Biochemist: The site on the bacterial ribonuclease VapC mixes greasy side chains with lysines, arginines and polar groups. How does a 92-residue minibinder cover the former while finding partners for the latter?

Target: MYMLDTNICIYIIKKRPSTVLTRFQTISSENLYISVMTVAELQYGVDKSNAKRKNQEILDDFISRLQVLPWEETAVQYYSKIRNYLEAKGTFIGNMDMLIAAHCQSKNYILVTNNIREFERIPDLKVENWI

Starting binder: QELSELERNVVEILADLIADIILEKGGNISEEALEAIAEAQAEEELARVKSGEISPDEVRDLLRRYFGLDDESDGFMQGEIDNLADLLAKFQ

Structural biologist: It starts with helix 1 against target R16 to T19, and helix 4 against N7, Y11 and a hydrophobic patch around V46. All structures and effects on binding here come from computation, not experiment.

Biochemist: The first step mutates the binder's helix 1: L6->R?

Structural biologist: It comes out behind in the prediction, so the start remains the current lead. Both side chains only graze target I131, leaving the loss unexplained.

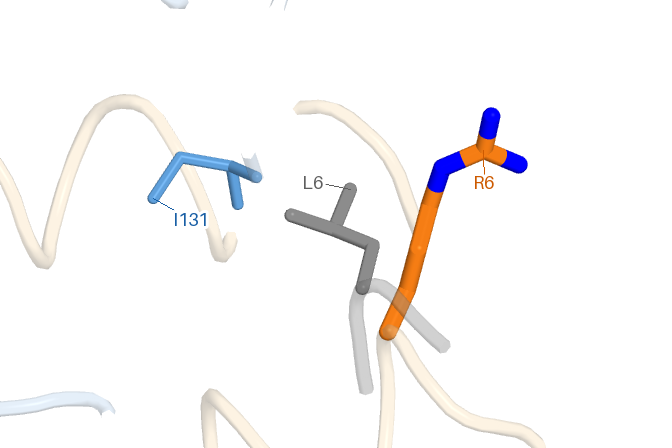
L6->R beside target I131, with the old side chain gray, the new one orange and target residues blue. Only one of the repeated predictions is pictured each time, with dashes for its possible hydrogen bonds; a bond that most other predictions lack is treated as absent in the text.

Biochemist: What about L6->R with F76->W and G79->W in helix 4?

Structural biologist: That scores above the start and becomes the current lead. W76 keeps F76's contacts with target I13 and V46, loses K14, reaches I10, N55 and L59, and hydrogen-bonds to L42's backbone. W79 covers target T6, N7 and I10, where glycine offered almost nothing, and R6 now bonds to I131's backbone. Since L6->R alone scored lower, the tryptophans probably help, perhaps by burying more surface, but neither is isolated.

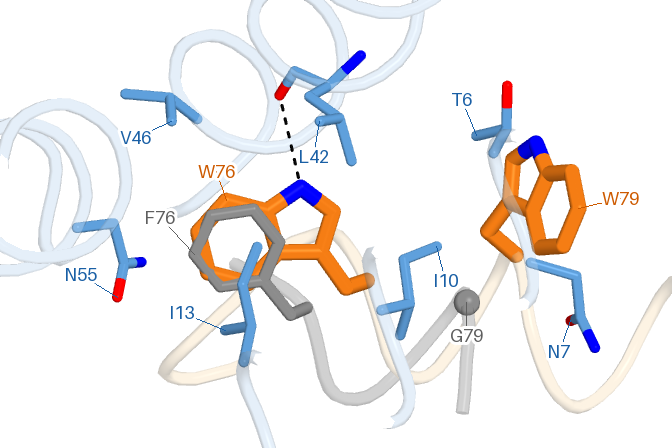
F76->W and G79->W among target T6, N7, I10, I13, L42, V46 and N55.

Biochemist: A36->R in helix 2, with D71->P and D74->E in a loop?

Structural biologist: A large predicted loss, with no reliable placement on the target. Binder A36 and D71 had no stable contacts, while D74 paired with target K14. Disturbing that salt bridge or stiffening the loop could be responsible.

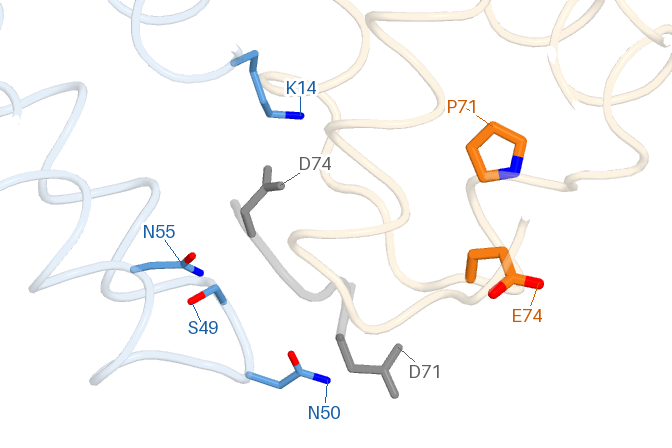
D74->E and D71->P, overlaid on the earlier pose, near target K14, S49, N50 and N55.

Biochemist: I13->T in helix 1?

Structural biologist: It scores far below the current lead. Isoleucine rests against target Y11, R16 and P17; threonine keeps only Y11. The smaller, polar side chain probably covers that surface poorly.

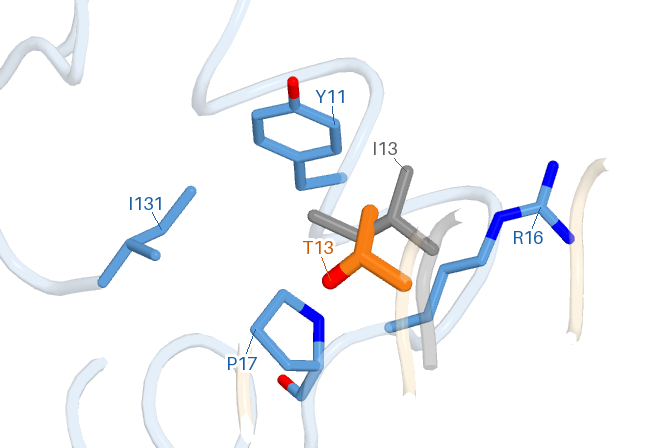
I13->T near target Y11, R16, P17 and I131.

Biochemist: A36->R with K90->D in helix 4?

Structural biologist: The pair is expected to enhance affinity and becomes the current lead. R36 stays clear of the target. K90 brushed target N114, whereas D90 brushes R117, so a negative charge may suit that neighborhood, though the mutations aren't separated.

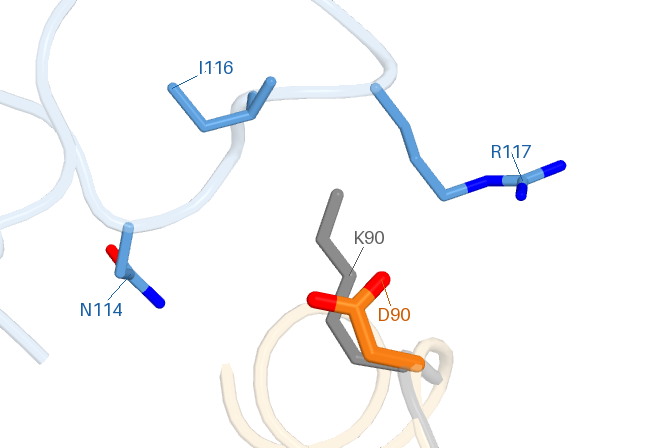
K90->D near target N114, I116 and R117.

Biochemist: G75->Q in the loop, with W76->Q?

Structural biologist: That falls far behind in the prediction. Q75 gains contact with target Y44 and G45, but Q76 gives up the tryptophan's hydrophobic contacts and its bond to L42's backbone, merely skimming I10. Glutamine seems ill suited to that patch, although either mutation could contribute.

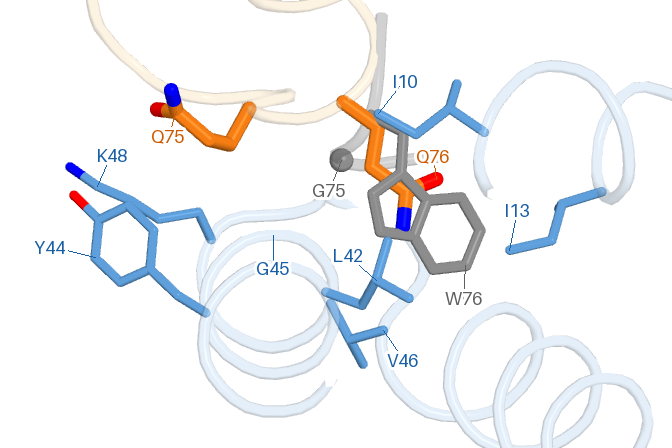
W76->Q and G75->Q among target I10, I13, L42, Y44, G45, V46 and K48.

Biochemist: D71->N, G75->L and, in helix 4, N83->T?

Structural biologist: They are predicted to be very harmful together. N71 loses the hydrogen bond that D71 now makes to target N50. L75 lies against target Y44, G45 and K48, and T83 bonds to N7 while touching Y11 and N114. Added contacts evidently don't guarantee a gain, and the blame can't be divided.

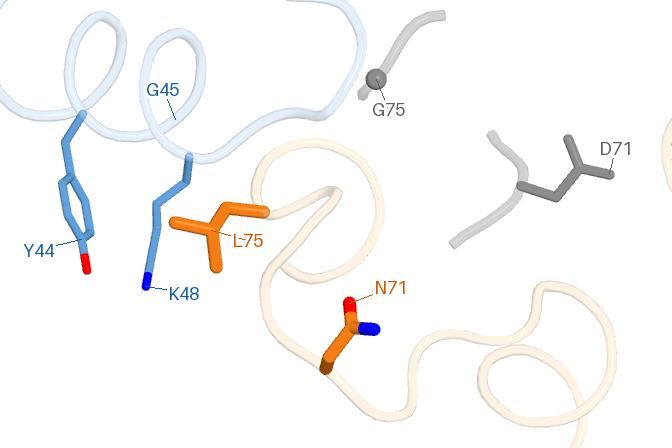
G75->L and D71->N near target Y44, G45 and K48, with the old binder overlaid on the new pose.

Biochemist: Q78->A in helix 4?

Structural biologist: A predicted gain, making this the current lead. Glutamine only grazed target K48, and alanine has no lasting contact. Elsewhere, binder D74 gains a hydrogen bond to target Y44 and E12 bonds to S18, while R6 leaves I131. The benefit may be indirect, through alanine's preference for helices or extra room beside the loop.

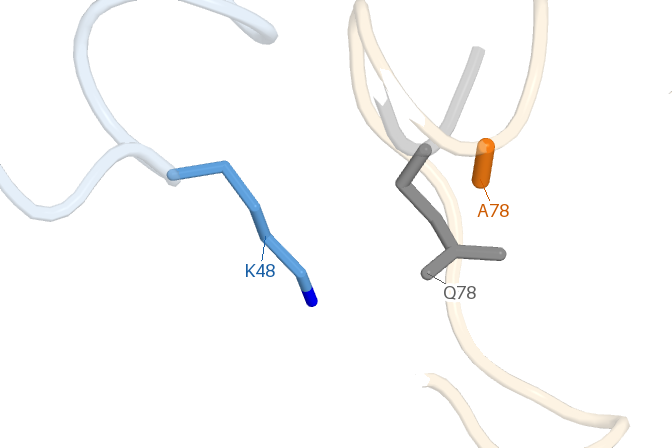
Q78->A beside target K48.

Biochemist: L17->Y in helix 1?

Structural biologist: It is predicted to be harmless, scoring about level, so leucine stays. Either residue only skims target R16, which suggests a peripheral position.

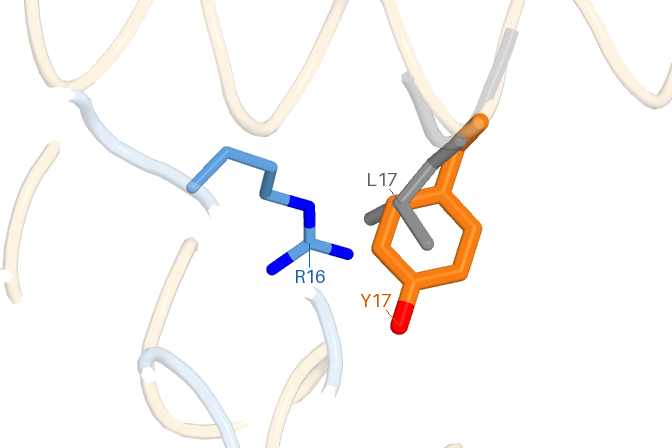
L17->Y beside target R16.

Biochemist: E80->Q and D90->F, both in helix 4?

Structural biologist: They score far below the current lead, and no dependable complex emerges. E80 lay against target Y11 and formed a salt bridge with R16; D90 sat near R117. Removing acids beside arginines is a plausible cause, but their shares are unknown.

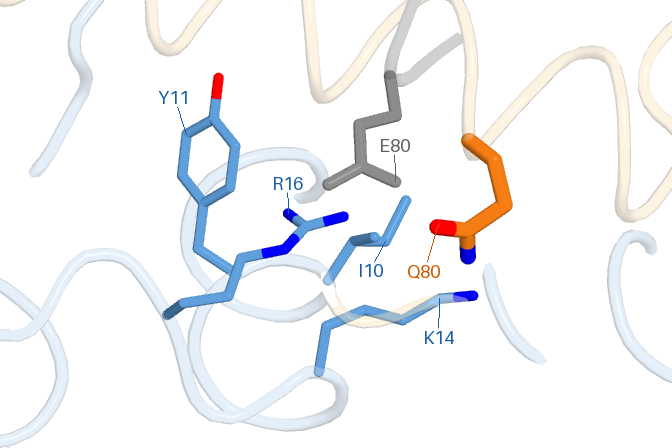
E80->Q, overlaid on the earlier pose, near target I10, Y11, K14 and R16.

Biochemist: N9->E in helix 1, with W79->F and E80->M?

Structural biologist: This is expected to reduce affinity sharply, and the binder's placement becomes uncertain. The mutations put at risk N9's hydrogen bond to target T19, W79's cover of T6, E41 and Y44, and E80's pairing with R16. Any of these could matter.

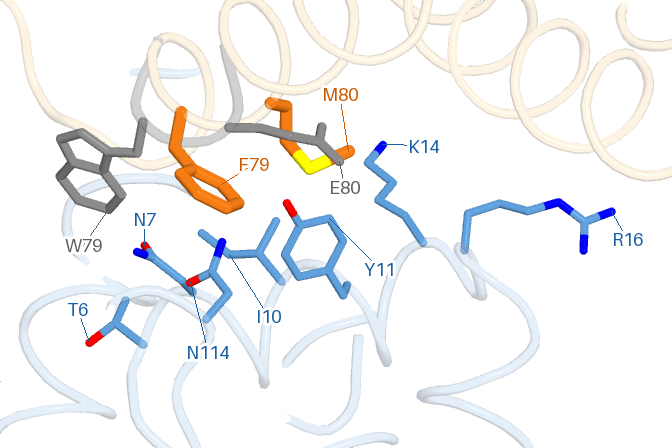
W79->F and E80->M near target T6, N7, I10, Y11, K14, R16 and N114.

Biochemist: L87->Q in helix 4?

Structural biologist: It comes out behind in the prediction. Glutamine hydrogen-bonds to target Y11 but gives up leucine's packing against N114 and I131, and binder N83 loses its bond to target N7. Nonpolar cover appears worth more here than the new bond.

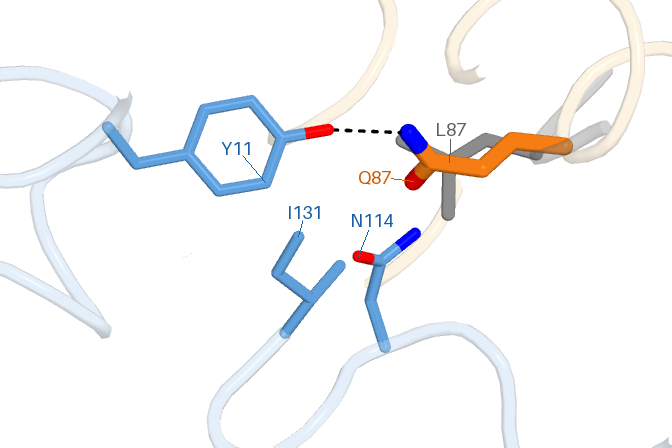
L87->Q near target Y11, N114 and I131.

Biochemist: D16->Q in helix 1?

Structural biologist: The predicted loss is large. Glutamine still touches target R16 but cannot form aspartate's salt bridge, so the charge probably matters.

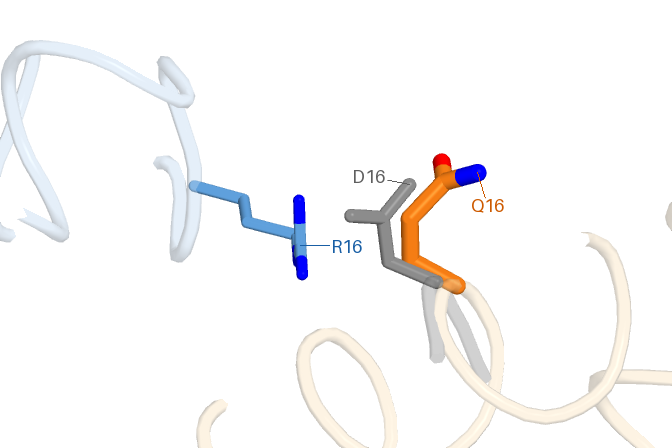
D16->Q beside target R16.

Biochemist: E12->D, one helical turn away?

Structural biologist: The prediction is essentially unchanged, and glutamate stays. The shorter aspartate gives up packing against target P17 and hydrogen bonding to S18, only brushing both. Those contacts apparently contribute little.

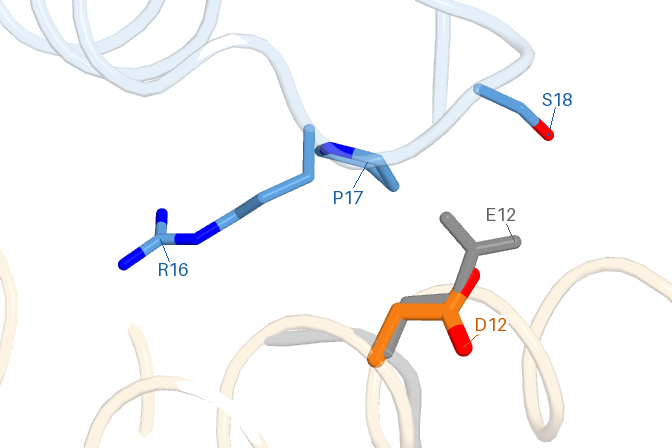
E12->D near target R16, P17 and S18.

Biochemist: N9->L?

Structural biologist: It is predicted to be very harmful, with no trustworthy pose. Asparagine nestles among target P17, T19 and I131 and hydrogen-bonds to T19. Leucine's side chain cannot make that bond, and the earlier variant with glutamate here also scored far lower, so a small amide may fit best.

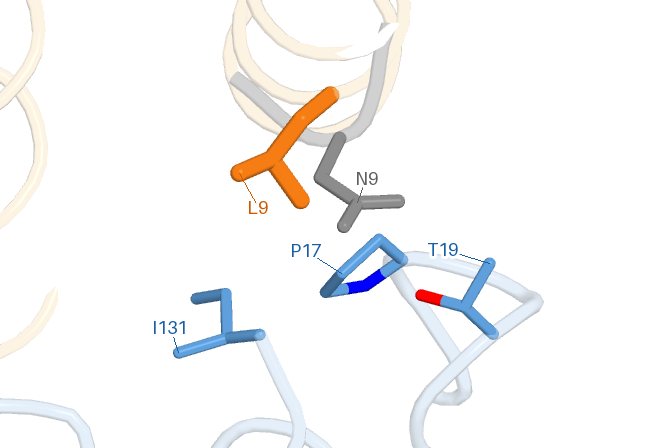
N9->L near target P17, T19 and I131.

Biochemist: G75->F?

Structural biologist: That scores far below the current lead. The ring presses against target G45 and V46, where glycine only grazed G45, but binder D74 loses Y44 and its salt bridge to K48. Together with the glutamine and leucine variants, this suggests the loop needs glycine's small size or backbone freedom.

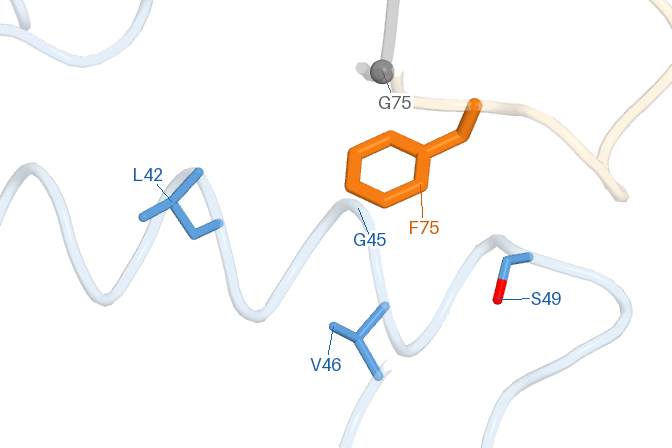
G75->F near target L42, G45, V46 and S49, with the old binder overlaid on the new pose.

Biochemist: D16->N, N83->T and D90->E?

Structural biologist: Together they come out far behind in the prediction. N16 loses the salt bridge to target R16, and binder E80 switches from R16 to K14. T83 keeps a hydrogen bond to target N7 but not those to Y11 and N114, while E90 drifts from R117. The result fits D16->Q, without singling out one mutation.

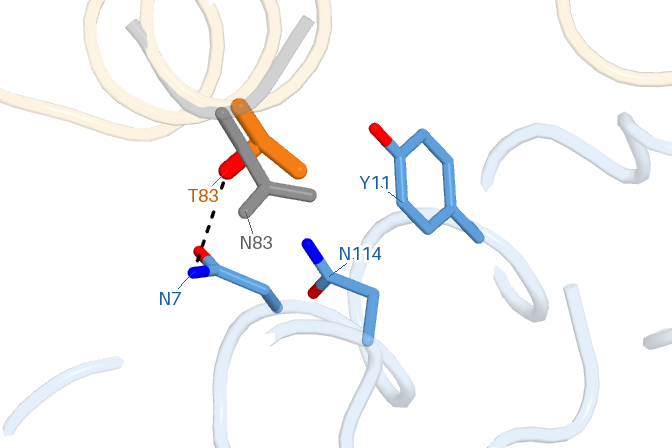
N83->T near target N7, Y11 and N114.

Biochemist: Which design is best overall?

Structural biologist: The one carrying L6->R, A36->R, F76->W, Q78->A, G79->W and K90->D. It scores far above the start, with a confidently predicted interface.

Final binder: QELSERERNVVEILADLIADIILEKGGNISEEALERIAEAQAEEELARVKSGEISPDEVRDLLRRYFGLDDESDGWMAWEIDNLADLLADFQ

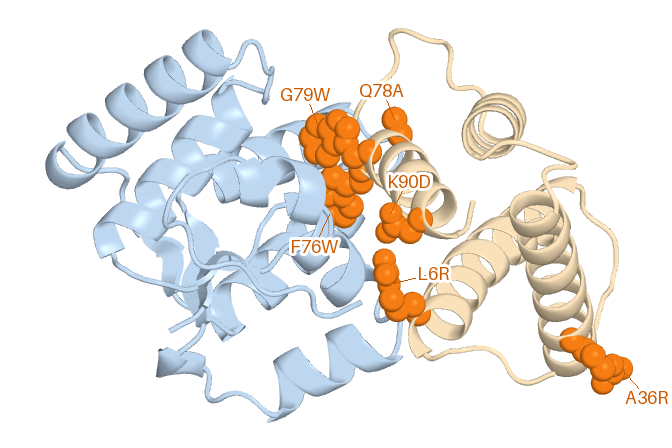
The final complex, with the target pale blue, the binder pale orange and side chains that differ from the start as orange spheres.

Biochemist: So what does this target want from a binder?

Structural biologist: The predictions favor large aromatics at binder positions 76 and 79, covering the target's V46 patch and Y44, and hydrophobic side chains at 13 and 87, against target P17 and I131 respectively. They favor acids at 16 and probably 80, facing target R16, and perhaps at 74 and 90, near K48 and R117. Asparagine suits 9, bonding to target T19, and possibly 83, bonding to N7, Y11 and N114. Alanine is preferred to glutamine at 78, while 12 and 17 tolerate the changes tried. The predictions argue against bulk at 75, neutralizing the partners of target R16, and trading hydrophobic packing for polar side chains.